Student: The target is a probable chorismate pyruvate-lyase from Spartinivicinus: MSALSIFETAQWQPHLNIPTPWHDWLTFTGSLSQRLQDTFQSLSVKLISQQWQPALLSEQKLLGIPKQQSAFVREVILCACQQPVIYARTVIPAFTGLLSCRPLLSLDTEPLGKLLFTHASSKRNPNFQYAHFSHEQLQTLPIPSTITHSTINQDCWGRQSVFIINQRQLAVSELFLPTIFSLQQLT

The starting minibinder is: MKSKFSAEEKKLALTVIFAAVNGEDFDGKKFDSPDEVVEFLAERLGYTEDEVNELFDYIFLDI

The predicted pose of the binder on its target:
């Protein structure tokens, strides 16, 4: 039986021994997409799924959200040189904080937009958590058949972090794939 | 990849996504799925749905 998401089985830890060469990528705190573009001069994104659904247990704990609350969930594959290098999951929960705009703004959408855009842009929190993924777990990774790739027969590592965008927390989970290293040797 | 989408376009997309996930209207529209958000933004911004999904990538993946 396969899990609903590869990240459902993840054992997230703030401190994990991550081997070279994985460590350099997993601990990078800058723009990952910019680094991929700079390294490979190639970056594309393939949408895997985009749904309203409950967050995973780890994400509920990370974000402090109720078990049954739906979230916007987006899963993508980042590709370099047309090969999959990162599988990413973004989770945006409903806003439940002290600042509620619903009663006053449901009658006029412009005040809601104004309130949401009065603050500074987003920033990733650099306190990552990390997980190890066995190659057996990776056999169920939903890579579309339209992406040519080798069978993953080695273990991988992933990271999870919080973004804050316009005073809202969201979770990003990233599984790094071995192709990133074989492509890097060719550059 | 830098500057392909304006700050205003990103802010509109976030506003609509946040309203949709909270079950709130935006401009008299309620959204039953993320696909409806994409369709709405495509029409509003004059983009294809692929371009709207790319806009989401610029927002959420720090692209």
């Amino acid at each position: 039986m396969s899990a609903l998401s590869i990240f459902e089985t993840a054992q997230w830890q703030p401190h994990l021994n991550i081997p070279t060469p994985w460590h350099d990528w997993l601990t990078f705190t800058g723009s990952l997409s910019q680094r991929l573009q700079d390294t490979f001069q190639s970056l594309s994104v393939k949408l895997i799924s985009q749904q309203w659904q409950p967050a995973l247990l780890s994400e509920q704990k990370l974000l402090g959200i109720p078990k049954q609350q739906s979230a916007f969930v987006r899963e993508v594959i980042l590709c370099a040189c047309q090969q999959p290098v990162i599988y990413a999951r973004t989770v945006i929960p409903a806003f439940t904080g002290l600042l509620s705009c619903r009663p006053l703004l449901s009658l006029d959408t412009e005040p809601l937009g104004k309130l949401l855009f009065t603050h500074a842009s987003s920033k990733r929190n650099p306190n990552f958590q990390y997980a190890h993924f066995s190659h057996e777990q990776l056999q169920t990774l939903p890579i579309p058949s339209t992406i040519t790739h080798s069978t993953i027969n080695q273990d991988c590592w992933g990271r999870q972090s919080v973004f804050i965008i316009n005073q809202r927390q969201l979770a990003v989970s990233e599984l790094f794939l071995p192709t990133i290293f074989s492509l890097q040797q060719l550059t | 990849m830098k500057s392909k989408f304006s700050a205003e376009e990103k802010k509109l997309a976030l506003t609509v996504i946040f309203a949709a996930v909270n079950g709130e209207d935006f401009d008299g529209k309620k959204f039953d799925s993320p696909d409806e958000v994409v369709e709405f933004l495509a029409e509003r911004l004059g983009y294809t749905e692929d371009e709207v999904n790319e806009l989401f990538d610029y927002i959420f993946l720090d692209i």

Tutor: All structures and outcomes here come from computed predictions, not measurements.

Student: What does A19V+F56H+L61I do?

Tutor: Binder Ala19 has no steady contact, Phe56 rests on target Gln50, Phe72 and Arg74, and Leu61 on target Val45, Val76 and Leu78. The set is predicted to be strongly deleterious. No reliable pose emerges; lost hydrophobic packing may contribute, but the substitutions cannot be separated.

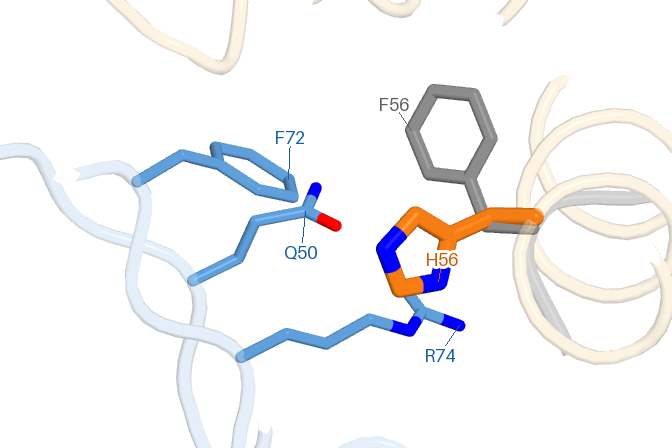
F56H overlaid on the earlier pose near target Gln50, Phe72 and Arg74, with the old side chain gray, the new orange and target residues blue. Only one of the repeated predictions is pictured each time, with dashes for its possible hydrogen bonds; only those that persist from model to model count as bonds in the text.

Student: And I63F?

Tutor: Binder Ile63 touches target Ser33 and hydrogen-bonds to it through its own backbone. The substitution is predicted to strengthen binding, giving a new working design. Phenylalanine reaches target Leu43 and Val45 as well as Ser33, probably burying more hydrophobic surface.

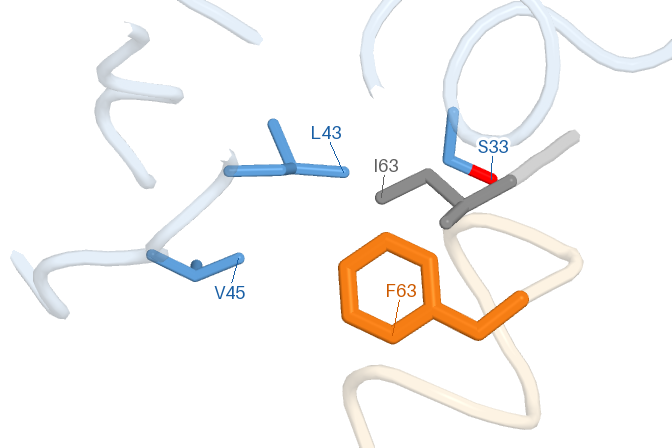
I63F with target Ser33, Leu43 and Val45.

Student: How about T15M+P34L+F56D?

Tutor: Binder Thr15 makes no lasting contact, Pro34 nestles against target Gln50, Gln51, Trp52 and Phe72, and Phe56 lies alongside. This candidate is predicted to bind far worse. Its placement is uncertain; a charge replacing the packed ring is one plausible cause.

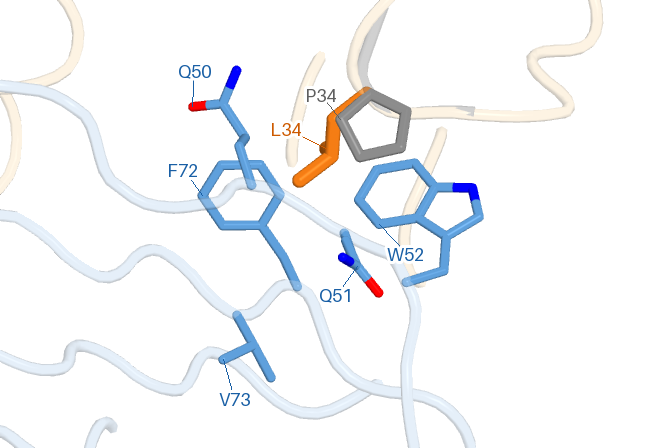
P34L overlaid on the earlier pose near target Gln50, Trp52 and Phe72.

Student: What happens with N22D?

Tutor: Binder Asn22 touches target Ala94 and hydrogen-bonds to the backbone of Phe95. Aspartate is computed to be favorable and joins the working design. It keeps that bond and adds a salt bridge to target Arg168, the likely source of the gain.

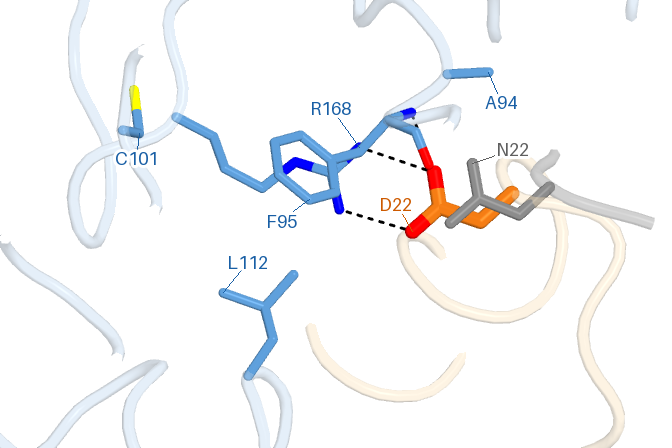
N22D with target Ala94, Phe95 and Arg168.

Student: And S33V?

Tutor: The binder's Ser33, in a loop, only grazes target Trp52. Valine is expected to reduce affinity sharply. No dependable pose results, which so slight a contact doesn't explain. Serine may help shape the loop leading into helix 2.

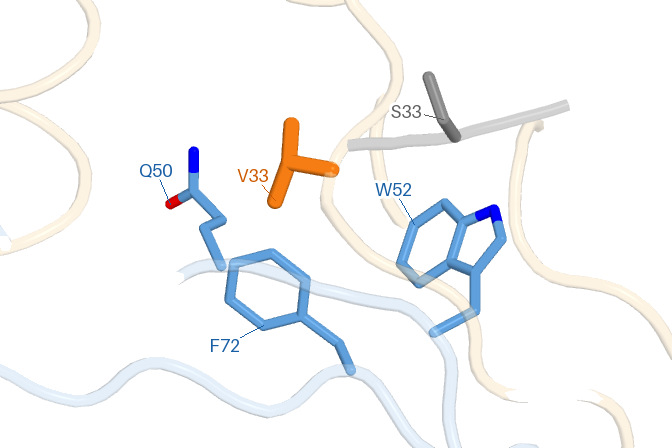
S33V overlaid on the earlier pose near target Gln50, Trp52 and Phe72.

Student: What about P34R?

Tutor: Binder Pro34 sits against target Gln50, Gln51, Trp52 and Phe72. Arginine is computed to be highly unfavorable. It hydrogen-bonds to the Gln50 backbone but leaves Gln51 and Phe72, and the binder shifts, losing its Asp32 backbone bond to target Trp52. Compact, rigid proline probably fits this surface better.

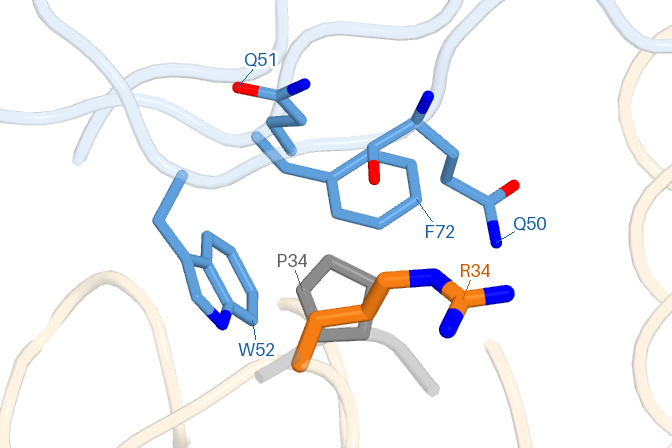
P34R with target Gln50, Gln51, Trp52 and Phe72.

Student: How does K11I+N53Q+F63I fare?

Tutor: Binder Lys11 touches target Phe117, Asn53 hydrogen-bonds to target Gln50 and Arg74, and Phe63 contacts target Ser33, Leu43 and Val45. The combination is predicted to be beneficial and becomes the working design. Ile11 meets target Leu112, Gly113 and Leu116, while Gln53 keeps the Arg74 bonds. The restored Ile63 now lies on target Phe163 and Ile165, its backbone bonding to Asn125. Better hydrophobic packing may explain it, though no single substitution can take the credit.

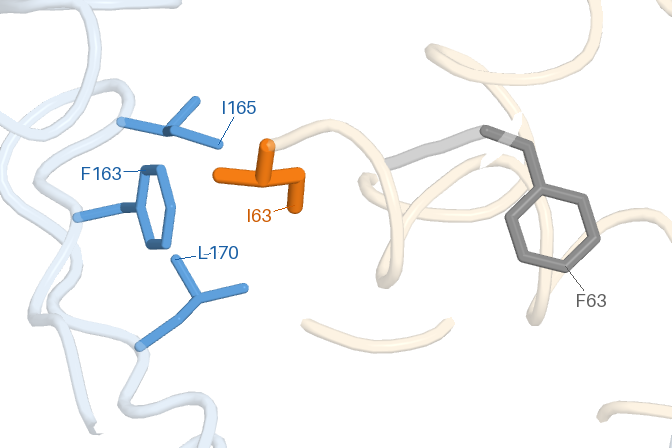
F63I near target Phe163, Ile165 and Leu170, with the old binder overlaid on the new pose.

Student: And L14Y?

Tutor: Binder Leu14 brushes target Ile165 and Leu170. Tyrosine is predicted to weaken binding. It contacts Ile165 and Asn166, but the pose moves and binder Asp62 loses its bond to the target's Ser33 backbone. The ring may be too bulky here.

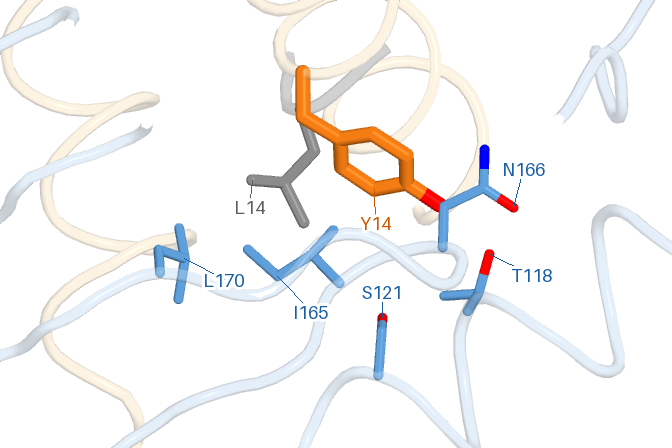
L14Y with target Ile165, Asn166 and Leu170.

Student: What does I17F do?

Tutor: Binder Ile17 leans on target Phe72. With phenylalanine, the candidate is predicted to bind much worse. It has no well-defined pose, perhaps because the ring fits poorly there.

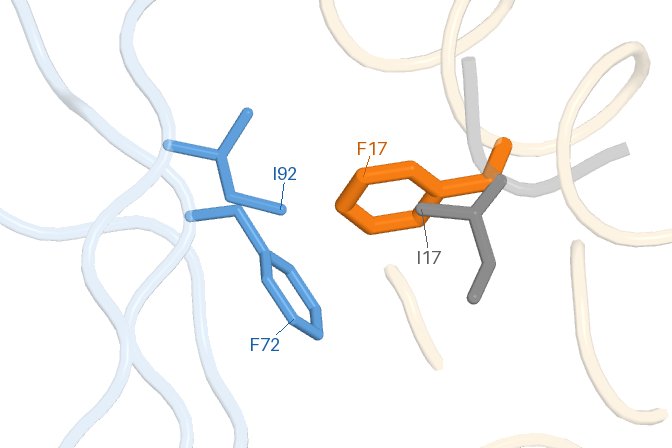
I17F with target Phe72 and Ile92.

Student: And I17W?

Tutor: This replaces the same isoleucine against target Phe72. It is expected to reduce affinity, though less severely. Tryptophan reaches target Trp52 too, but binder Phe60 loses target Phe72, Arg74 and Ile92, suggesting crowding. Size alone cannot explain why phenylalanine fares worse.

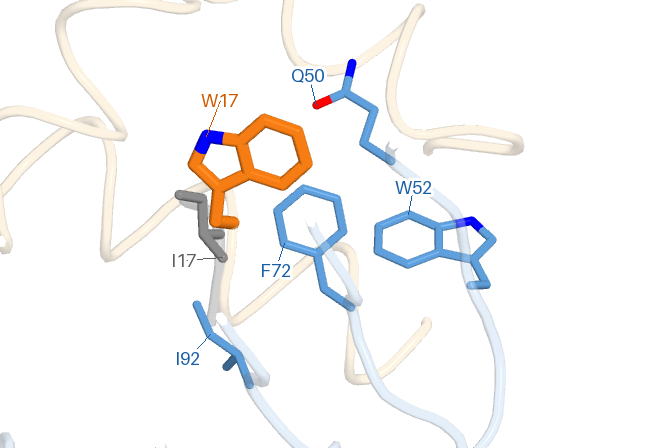
I17W with target Trp52, Phe72 and Ile92.

Student: What about K2L+F60I+I63H?

Tutor: Binder Lys2 has no regular partner, Phe60 spans target Phe72, Arg74, Thr90 and Ile92, and Ile63 engages target Asn125, Phe163 and Ile165. Together the substitutions are computed to be very unfavorable. Leu2 skims target Gln34, Ile60 retains only Thr90, and His63 only Phe163. The thinner packing is a likely cause.

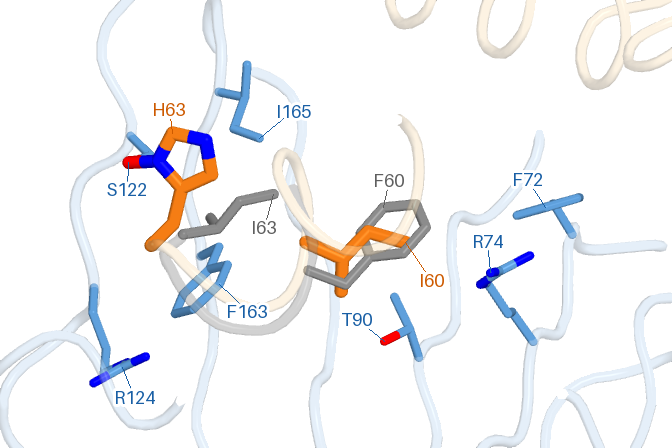
F60I and I63H with target Phe72, Arg74, Thr90, Phe163 and Ile165.

Student: How about I17V+F31D+Q53E?

Tutor: Binder Ile17 contacts target Phe72, Phe31 grazes target Trp52, and Gln53 hydrogen-bonds to target Arg74. The trio is predicted to weaken binding greatly. Val17 keeps its contact and Glu53 forms a salt bridge with Arg74, while Asp31 loses touch. The contacts hardly explain such a drop; losing Phe31 might unsettle the binder's own core.

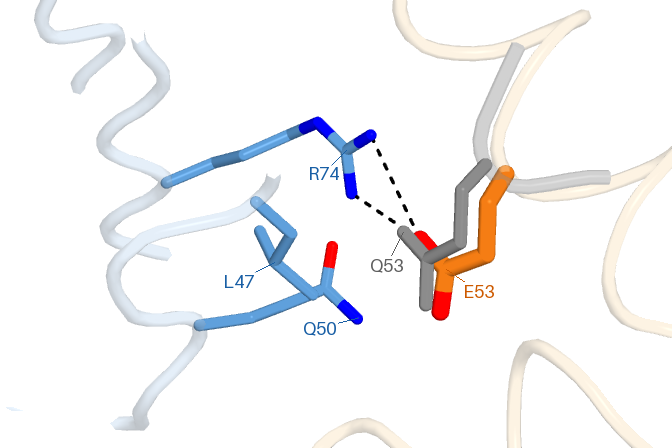
Q53E with target Leu47, Gln50 and Arg74.

Student: And Y58A?

Tutor: Binder Tyr58 hydrogen-bonds to target Gln37. Alanine is predicted to be neutral, so the working design keeps tyrosine. The bond disappears and other contacts come and go, suggesting it is dispensable.

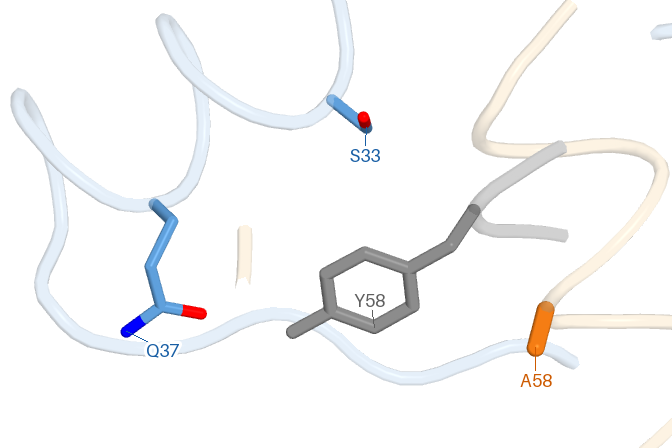
Y58A with target Ser33 and Gln37.

Student: What happens with V21P?

Tutor: Binder Val21 tucks among target Trp52, Ala71, Phe72, Pro93 and Ala94. Proline is predicted to be severely deleterious. It touches only Trp52, the binder shifts, and its Asp22 loses the bonds to target Phe95 and Arg168. Lacking a backbone NH, proline probably distorts helix 1.

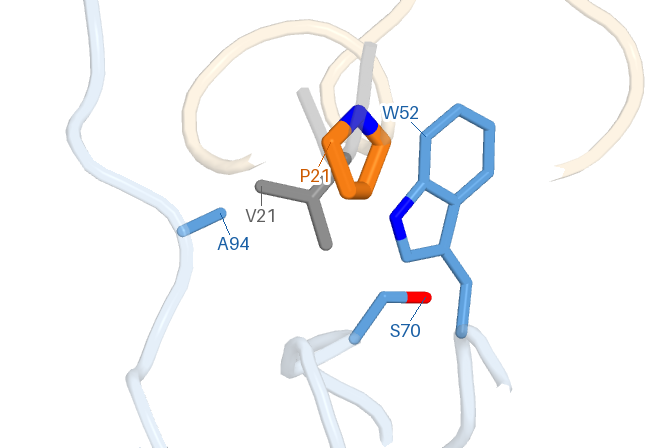
V21P near target Trp52, Ser70 and Ala94, with the old binder overlaid on the new pose.

Student: And S33W+F56Y+I63M?

Tutor: Binder Ser33 skims target Trp52, Phe56 covers target Gln50, Phe72 and Arg74, and Ile63 meets target Asn125, Phe163 and Ile165. A large loss of affinity is expected. No trustworthy pose remains. Replacing binder Ser33 is suspect, given S33V, but any of the three could contribute.

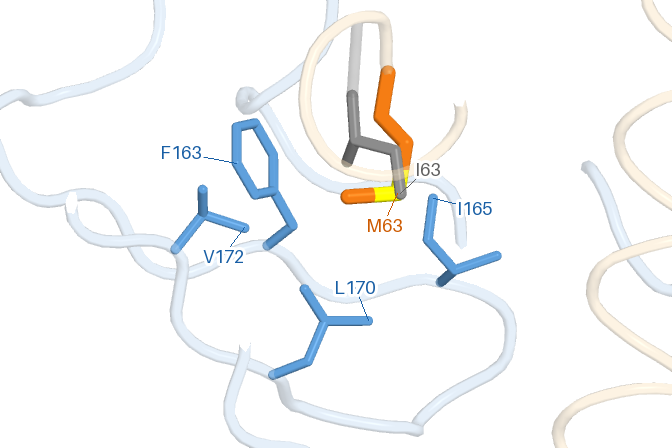
I63M with target Phe163, Ile165, Leu170 and Val172.

Student: What about K2R+I17H+Q53N?

Tutor: Binder Lys2 has no steady partner, Ile17 rests on target Phe72, and Gln53 bonds to target Arg74. This candidate is predicted to bind far worse. Its pose is unresolved. Earlier working designs carried Asn53, so I suspect His17, another ring at that position.

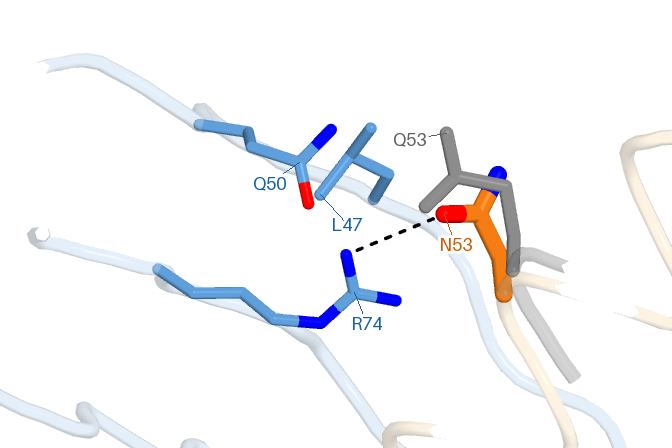
Q53N with target Leu47, Gln50 and Arg74.

Student: How does F18H+S33D+D35S fare?

Tutor: Binder Phe18 lies against target Ile92 and Arg168, while binder Ser33 and Asp35 lightly touch target Trp52 and Gln50, respectively. The set is computed to be strongly unfavorable. His18 keeps only Arg168, Asp33 still grazes Trp52, and Ser35 loses contact. Binder Asp62 also loses bonds to target Ser31 and Ser33. Poorer packing at 18 or a disturbed loop could be responsible.

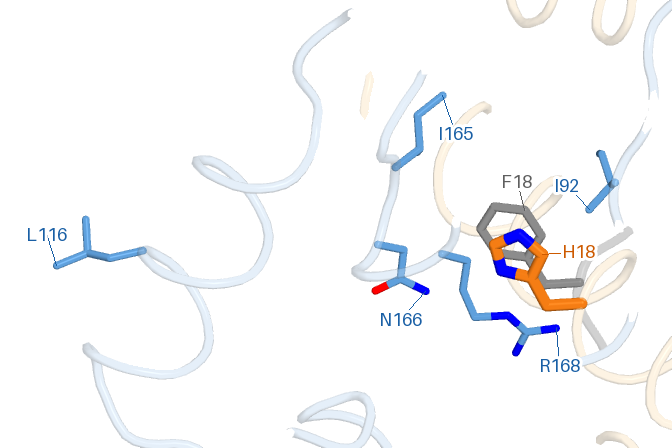
F18H with target Ile92, Ile165 and Arg168.

Student: And M1Q+F18L+V21A?

Tutor: Binder Met1 makes no steady contact, Phe18 touches target Ile92 and Arg168, and Val21 fills the site between target Trp52, Phe72 and Ala94. The substitutions are expected to reduce affinity substantially. Gln1 brushes target Gln34, Leu18 keeps only Arg168, and Ala21 only Trp52. The smaller side chains probably leave gaps.

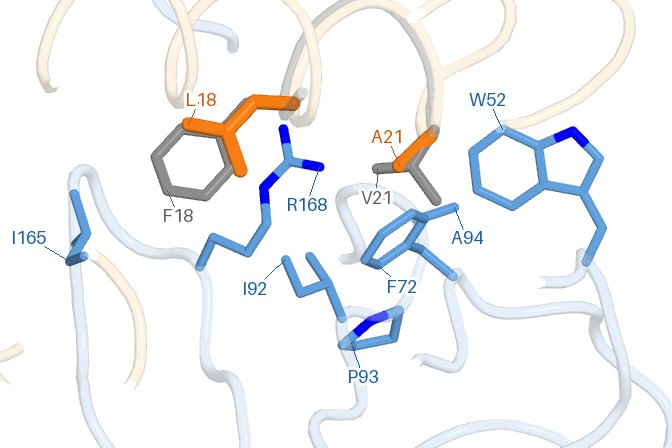
V21A and F18L with target Trp52, Phe72, Ile92, Ala94 and Arg168.

Student: Which design is best overall?

Tutor: The working design, carrying K11I+N22D+N53Q, with position 63 back at isoleucine. It is predicted to bind far better than the start, with a confidently modelled interface: MKSKFSAEEKILALTVIFAAVDGEDFDGKKFDSPDEVVEFLAERLGYTEDEVQELFDYIFLDI

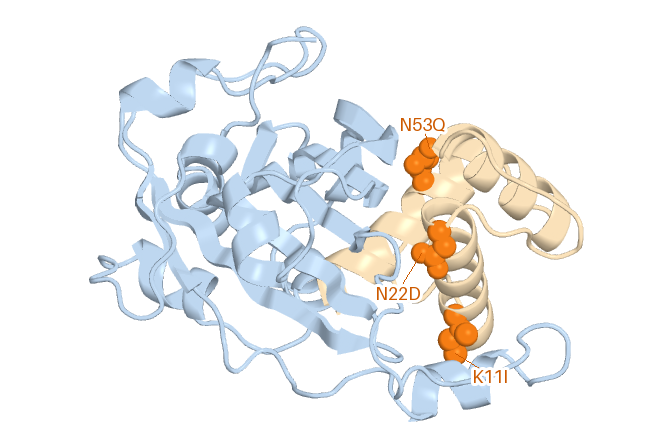
The final complex, with the target pale blue, the binder pale orange and side chains differing from the start as orange spheres.

Student: What does this target want from a binder?

Tutor: The predictions favor close hydrophobic packing around target Trp52, Phe72 and Ile92, with isoleucine at binder position 17, valine at 21 and proline at 34. They also favor phenylalanines at 18, 56 and 60, though these were changed only in combinations. Binder Ile11 and Ile63 cover further nonpolar patches, at target Leu112 and Leu116 and at Phe163 and Ile165; phenylalanine at 63 also helps in an earlier design.

Among polar contacts, they favor binder Asp22 facing target Arg168. The best model also has binder Gln53 and Asp57 holding target Arg74, and Asp62 bonding to target Ser31 and Ser33, while binder Tyr58 seems optional.

They disfavor tyrosine at binder position 14, rings at 17, proline at 21, arginine at 34 and replacing the binder's Ser33. New contacts seem not to pay when they displace existing packing.